# Editing a minibinder against a MarR family regulator

The target was a MarR family EPS-associated transcriptional regulator from Ahniella affigens, possibly one domain of the full protein. The binder was a 75-residue helical minibinder. Every structure and every effect on binding described here was predicted by computation, and none was measured.

Target sequence: MPSSRPQSNRSNGHMARRAPKGGSVPRRQSGNLTSPAEQLRDAELQVLRLIEQEPALRQRDIAERLQLSLGKANYCIRALIELGWLAVQPIRNAANKLSYRYLLTAAGRNQRARAASVFLERKRREFQTLSAEIAELEHELARLTKEHP

Starting binder: MTIEEIVFALVRVVATSPSSEARRIIDEFRKVVDAGHEQARRDGDEEAVRDYRDLKEILEDLEEIIEIDDASDSQ

A model of the two together, with the target as the first chain:
């Protein structure tokens, strides 16, 4: 049965690496005590947000816009579809060209504010961490400048 | 099955199935799509010919996604 089980599958568990934490290979969220949006990775939240803003993008466009590999973009879209937040919709453009798009389901729309809030809070934490690192580097530079006039 | 339903099914297979299973299913559908394209061409059905051409482009997109997923595991 080699072809079907790797649902978690192809994911490398790429994480923000500094902090020691698990969750490098989540395939599906299984935490009953936290919302599904809180268990999504940043990339999945970014994909959801981008699709909401620009629903006609293909996976390749999504990958390019978010600086993800195509495999990573596909993984994120799979996770959102498995949650029931995205669906596939065939479409035709103005030239009657057949194509498809991803769209938020009713469940995805109901969770949109929570997903946006989770993403915003994570970005706020990243900003504070970066600010602290900058302050530390400024202090170190000042010390080094005094030691090596 | 309408052509739109075929598009839905193919994209969803890639989104929900392991890559080897998705590749097998897509390969089978490519044969059906190729035959439909030829029949539409024979019938002179220009709208159907265009639709099958578009569907082939979608299939190529999906095949590339599957191939990249397999390659990323070999790194």
């Amino acid at each position: 049965m080699p072809s079907s089980r790797p649902q978690s599958n192809r994911s490398n568990g790429h994480m923000a690496r500094r902090a020691p934490k698990g969750g490098s290979v989540p395939r599906r969220q299984s935490g009953n005590l936290t919302s599904p949006a809180e268990q999504l990775r940043d990339a999945e939240l970014q994909v959801l947000r981008l699709i909401e803003q620009e629903p006609a993008l293909r996976q390749r466009d999504i990958a390019e816009r978010l600086q993800l590999s195509l495999g990573k973009a596909n993984y994120c879209i799979r996770a959102l579809i498995e949650l029931g937040w995205l669906a596939v919709q065939p479409i035709r453009n103005a030239a009657n060209k057949l194509s498809y798009r991803y769209l938020l389901t009713a469940a995805g729309r109901n969770q949109r504010a929570r997903a946006a809030s989770v993403f915003l809070e994570r970005k706020r934490r990243e900003f504070q961490t970066l600010s602290a690192e900058i302050a530390e580097l400024e202090h170190e530079l000042a010390r080094l400048t005094k030691e090596h006039p | 099955m309408t052509i739109e339903e075929i598009v839905f099914a193919l994209v969803r297979v890639v989104a929900t199935s392991p890559s080897s299973e998705a590749r097998r299913i897509i390969d089978e559908f490519r044969k059906v799509v190729d035959a439909g394209h030829e029949q539409a061409r024979r019938d002179g059905d220009e709208e159907a010919v265009r639709d099958y051409r578009d569907l082939k482009e979608i299939l190529e997109d999906l095949e590339e996604i599957i191939e990249i997923d397999d390659a990323s595991d070999s790194q």

The starting design rested its first and third helices against the target. On helix 1, I3, V7, F8 and V11 covered a strand surface formed by target V88, P90, L98 and Y100, while the backbone at A15 and S17 hydrogen bonded to target R78. On helix 3, I58 lay against target L98, S99 and Y100, and I65 and I68 reached the target's helices. Acidic binder residues formed salt bridges along the site: E4 and D51 with target R92, D54 and E57 with K97, and D61 and E64 with R60.

Each round was compared with the reference, the best design up to that point. Edits always refer to the binder.

Round 1. D61N was disfavored by the calculation. On helix 3, D61 had formed a salt bridge with target R60, whereas asparagine only grazed target R58. The backbone hydrogen bond from binder S17 to target R78 also disappeared. Asparagine keeps the size of aspartate but lacks its charge, which suggested that charge mattered beside these arginines.

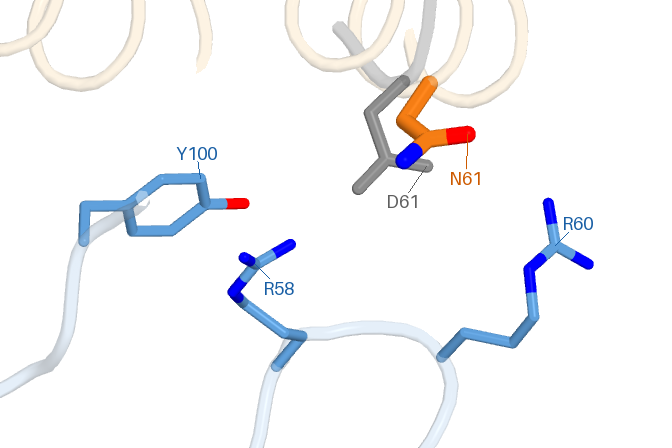
D61N near target R58, R60 and Y100, with the old side chain in gray, the new one in orange and target residues in blue. Throughout, dashed lines are the polar contacts of just the one model drawn; only those that persist from model to model count as bonds in the text.

Round 2. R50W was predicted to be neutral. Neither arginine nor tryptophan made lasting contact with the target from this helix 3 position, so the large aromatic ring apparently had nothing to bury itself against. The starting design remained the reference.

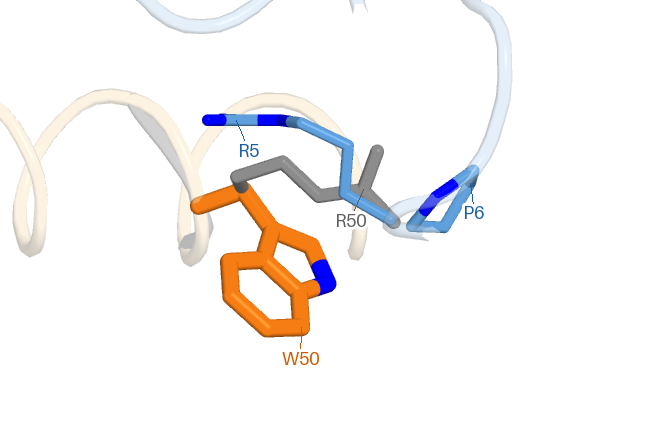
R50W with target R5 and P6, the old binder superimposed on the new pose.

Round 3. The calculation disfavored D54E. Aspartate had nestled against target K97 and L98, forming a salt bridge with the lysine and a hydrogen bond to the L98 backbone. Glutamate kept everything except the salt bridge. Its extra methylene probably placed the charge poorly for serving both partners.

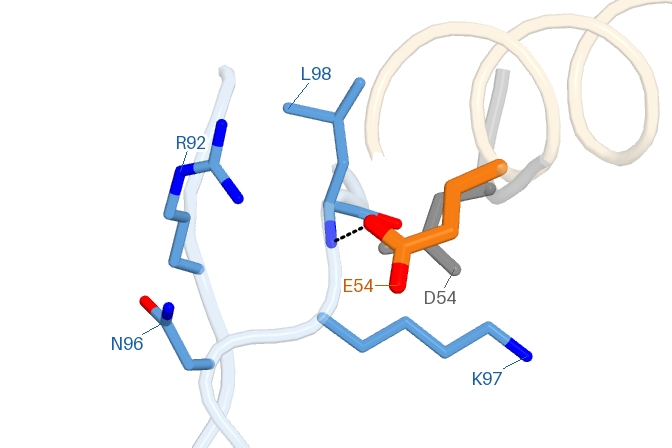
D54E among target R92, N96, K97 and L98.

Round 4. D51G with E57Q was predicted to be severely damaging. These helix 3 acids had paired with target R92 and K97, respectively, and the variant could not be placed reliably on the target. Lost charge and the helix-weakening tendency of glycine were both plausible causes, but the edits could not be judged separately.

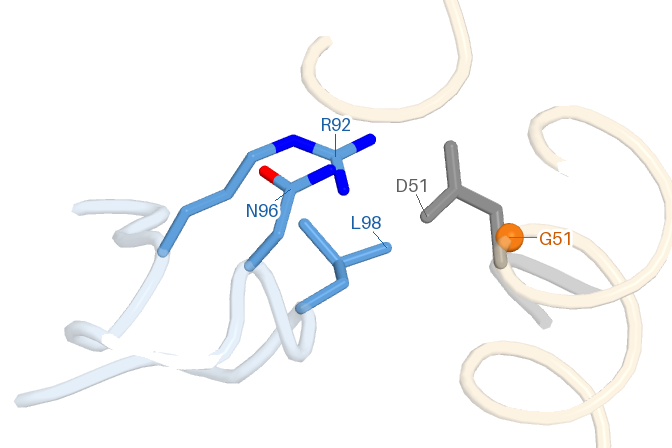
D51G near target R92, N96 and L98.

Round 5. F8I with D51W was strongly disfavored by the calculation. Binder F8 had covered target V88 and P90, and D51 had bridged to target R92. Again no dependable binding arrangement emerged. A second setback involving D51 cast suspicion on the loss of that acid, without proving it responsible.

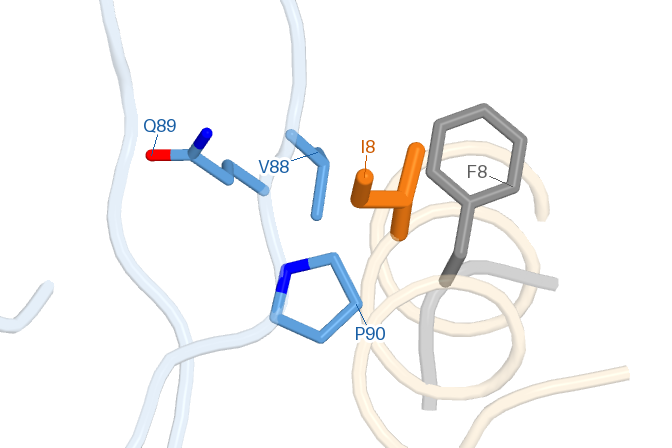
F8I by target V88, Q89 and P90, the variant overlaid on the earlier design's pose.

Round 6. S17L was predicted to be advantageous, and the variant became the reference. This residue, in the loop after helix 1, hydrogen bonded to target R78 through its backbone both before and after the edit. The contacts therefore did not explain the gain, though leucine may have influenced the shape of the loop.

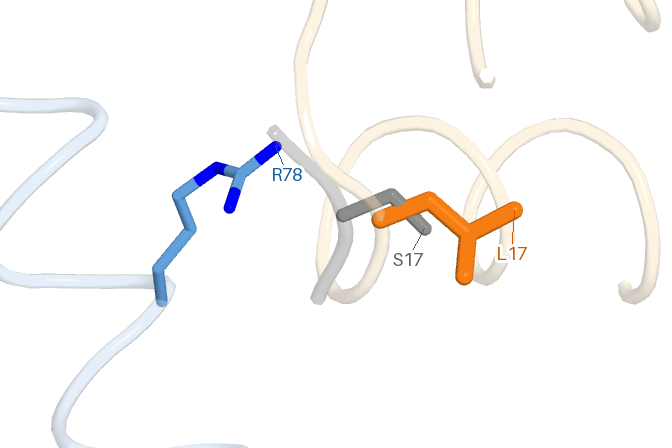
S17L beside target R78.

Round 7. E4A with E57D was predicted to be highly damaging. Alanine still touched target P90 but could not replace the salt bridge from E4 to target R92. The shorter D57 kept its bridge to target K97, yet binder D54 lost its own, and binder E64 lost contact with target L70. Either edit could have unsettled this network of charges.

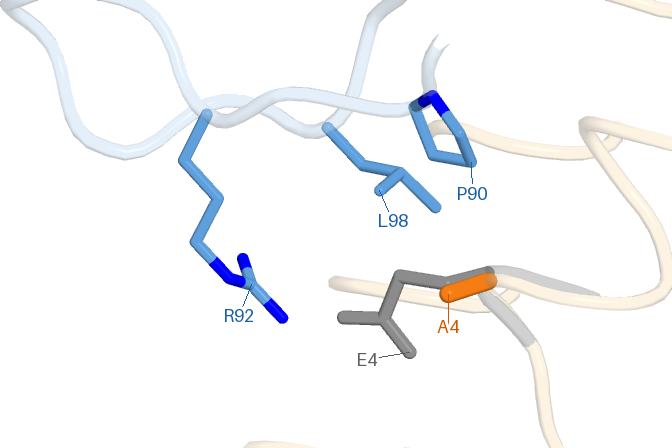
E4A with target P90, R92 and L98.

Round 8. D73Q was tolerated in the calculation, with no clear gain. Near the end of helix 3, neither residue engaged the target consistently. Removing a charge that had no partner seemed to cost little, and the reference was unchanged.

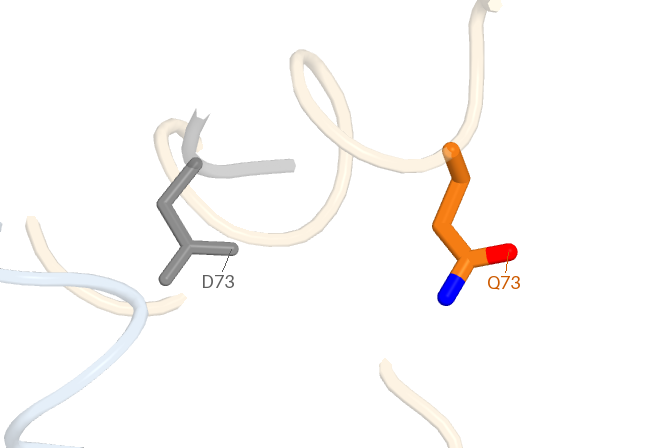
D73Q, the old binder superimposed on the new pose, with no target residue near enough to draw.

Round 9. The calculation favored A15N with I68T, and both edits joined S17L in the reference. At the end of helix 1, alanine had only brushed target R78 and I81. Asparagine hydrogen bonded to target Q59, N74 and Y102 and fitted against I81 and Y102. An amide can both donate and accept hydrogen bonds, which suits such a polar patch. On helix 3, threonine kept isoleucine's contact with target L70 and added G71. The asparagine offered the more obvious explanation, but neither edit was tested alone.

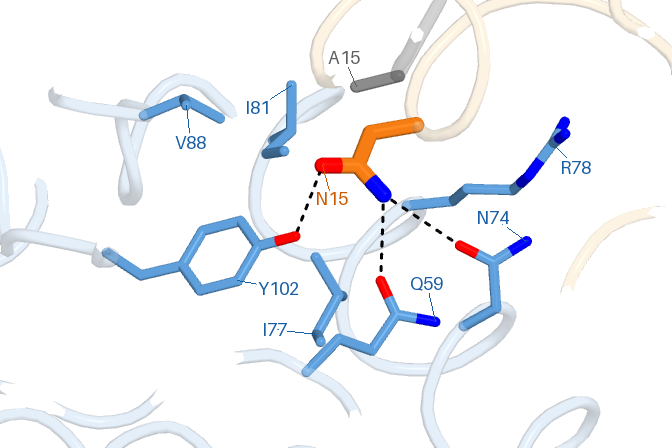
A15N surrounded by target Q59, N74, I77, R78, I81, V88 and Y102.

Round 10. I3P with F8V was predicted to be tolerated, though it was not kept. Proline only skimmed target R92 and L98, where isoleucine had rested on L98, and valine retained target P90 but not V88. Binder E4, V7 and V11 gained contacts with target L98, Y100 and Y102, respectively, while V7 left P90 and I58 left L98. This redistribution may have offset the losses.

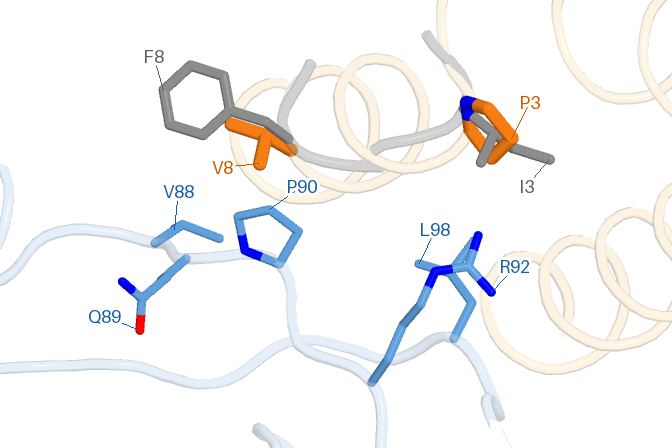
F8V and I3P with target V88, Q89, P90, R92 and L98.

Round 11. D54N was predicted to be damaging. Asparagine still touched target K97 but lost the salt bridge, the contact with L98 and the hydrogen bond to its backbone. Together with round 3, this suggested that the position needed both the charge and the short reach of aspartate.

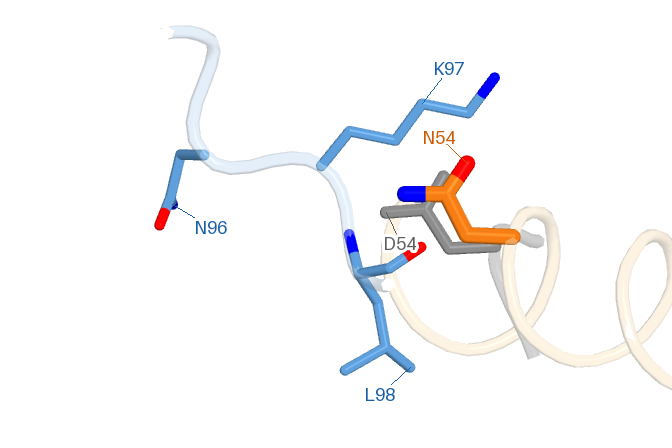
D54N next to target N96, K97 and L98.

Round 12. F8L with L17Q was neither favored nor disfavored by the calculation, so the reference stood. Leucine at position 8 retained target V88 but gave up P90, and Q17 preserved the backbone hydrogen bond to target R78. That a polar residue could stand in at position 17 argued against a purely hydrophobic explanation for round 6.

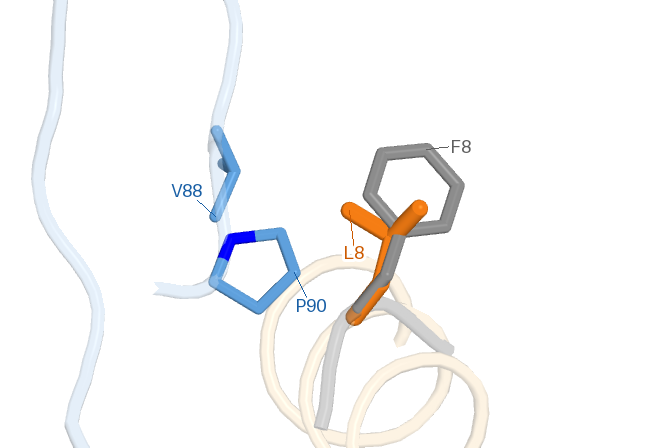
F8L facing target V88 and P90.

Round 13. I3V with V14Q was predicted to be neutral and was not carried forward. V3 still met target L98. Q14 kept the backbone hydrogen bond to target R78 and added bonds to Q59 and N74, but binder N15 lost its bonds to those same residues. The neighboring amides appeared to trade partners. Elsewhere, binder E4 and L55 gained target L98 and V7 gained Y100, while F8 left V88.

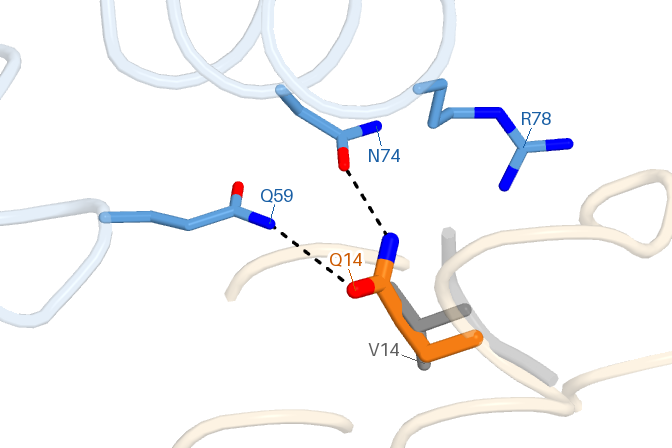
V14Q with target Q59, N74 and R78.

Round 14. F8K was predicted to be tolerated, without displacing the reference. Lysine lay across target V88 and P90 as phenylalanine had, presumably using the hydrocarbon part of its side chain, although binder I58 lost contact with target L98. Position 8 evidently did not require an aromatic ring.

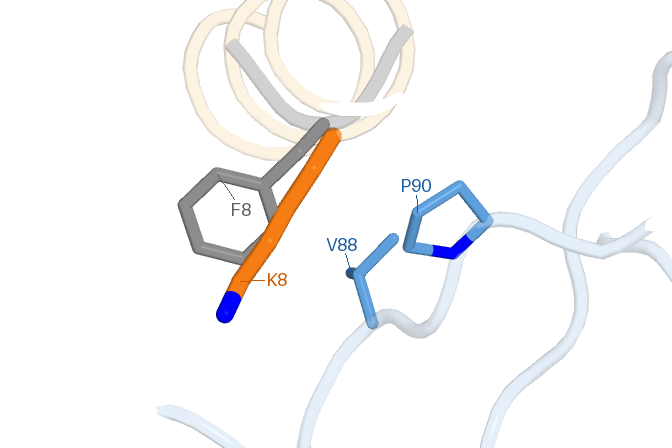
F8K beside target V88 and P90.

Round 15. The calculation strongly disfavored E60G with D73A. Neither original residue had a persistent target contact, and G60 made none, while A73 touched target Y75 as the binder shifted. Binder I3, E4 and F8 left target L98, P90 and V88, respectively. Binder V11 moved onto target P90, and N15 reached target A87 and the V88 backbone. Glycine in the middle of helix 3 may have weakened the scaffold, but its effect was not isolated.

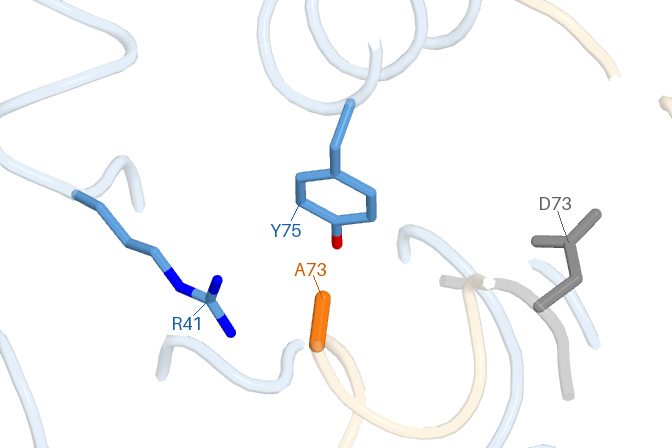
D73A with target R41 and Y75, the old binder superimposed on the new pose.

Round 16. L17Y with D54E was predicted to be very damaging. The binder adopted a different pose, in which Y17 lost the backbone bond to target R78. E54 merely touched target K97, without the salt bridge or any hold on L98. D54E had already been disfavored alone in an earlier reference, so the tyrosine's share was uncertain.

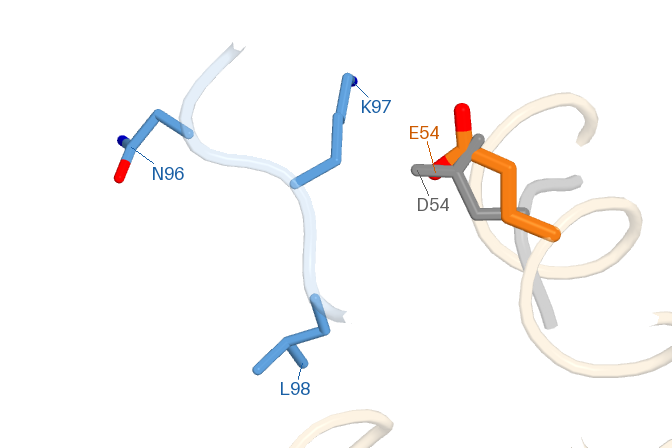
D54E near target N96, K97 and L98.

Round 17. V11A was disfavored by the calculation. Valine had spanned target V88 and Y100 from helix 1, whereas alanine reached only V88. Binder L55 gained contact with target L98, but this apparently did not compensate for leaving the tyrosine less covered.

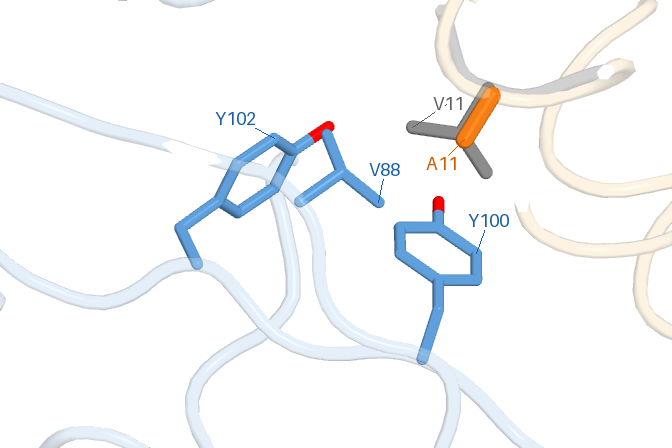
V11A with target V88, Y100 and Y102.

Round 18. P18R with I58L was predicted to be severely damaging. In the loop, proline had lightly touched target R78, and arginine found no regular partner. Leucine kept only Y100 of the target L98, S99 and Y100 stretch that isoleucine had covered. Helix 1 slid as in round 15, with the same contacts gained and lost. Altered branching at position 58, a looser loop or repulsion from target R78 could each have contributed.

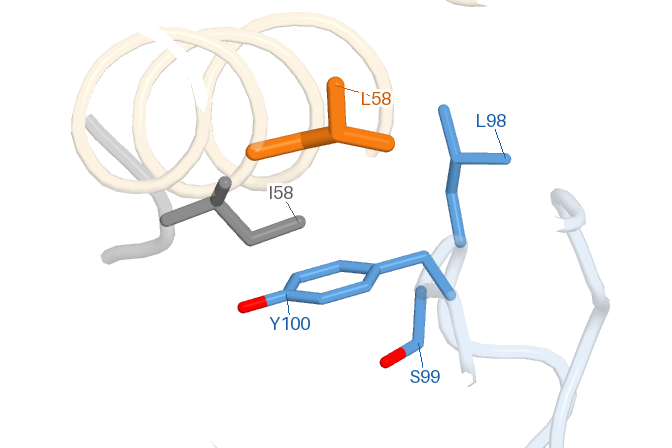
I58L against target L98, S99 and Y100.

Round 19. D61F with A71I was heavily disfavored by the calculation, and no trustworthy placement of the binder was found. In the reference, D61 had bridged target R58 and R60, while A71 had no sustained contact. A bulky uncharged ring seems ill suited to those arginines, in line with round 1, although A71I could not be excluded as a cause.

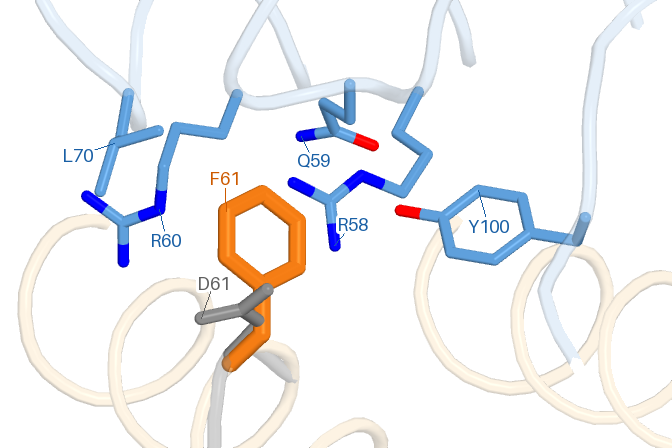
D61F among target R58, Q59, R60, L70 and Y100, the variant overlaid on the earlier design's pose.

The best design overall was the reference from round 9, carrying A15N, S17L and I68T. The calculation favored it by a wide margin over the starting design and modelled its interface with confidence.

Final binder: MTIEEIVFALVRVVNTLPSSEARRIIDEFRKVVDAGHEQARRDGDEEAVRDYRDLKEILEDLEEIIETDDASDSQ

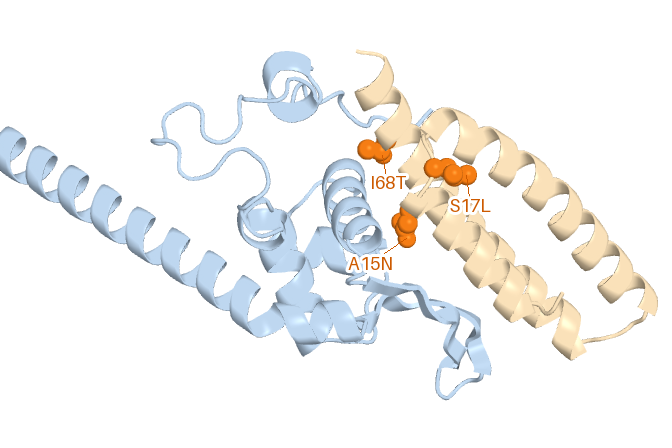
The whole final complex, with the target in pale blue, the binder in pale orange and the side chains that differ from the start as orange spheres.

Against this target, the predictions favored a nonpolar center flanked by acids. Binder V7, V11 and I58 covered the target strands around V88, P90, L98 and Y100, and valine was preferred to alanine at position 11. Positions 3 and 8 accepted several alternatives. Among the acids, the clearest preferences were for aspartate at 54, serving target K97 and the L98 backbone, and at 61, facing target R58 and R60. Keeping E4 and D51 opposite target R92, and E57 opposite K97, was supported only by paired edits.

Near the target's helices, the predictions favored N15, bonded to target Q59, N74 and Y102, together with T68 against target L70 and G71. They also favored leucine over serine at position 17, where the backbone met target R78 and glutamine was tolerated in a paired edit.

The changes to avoid, by these predictions, were neutralizing D54 or D61, lengthening D54 and shrinking V11. Glycine in helix 3 and edits at I58 or P18 also called for caution, though they were seen only in combinations. Little was gained from a second amide beside N15, or from single edits at positions away from the interface.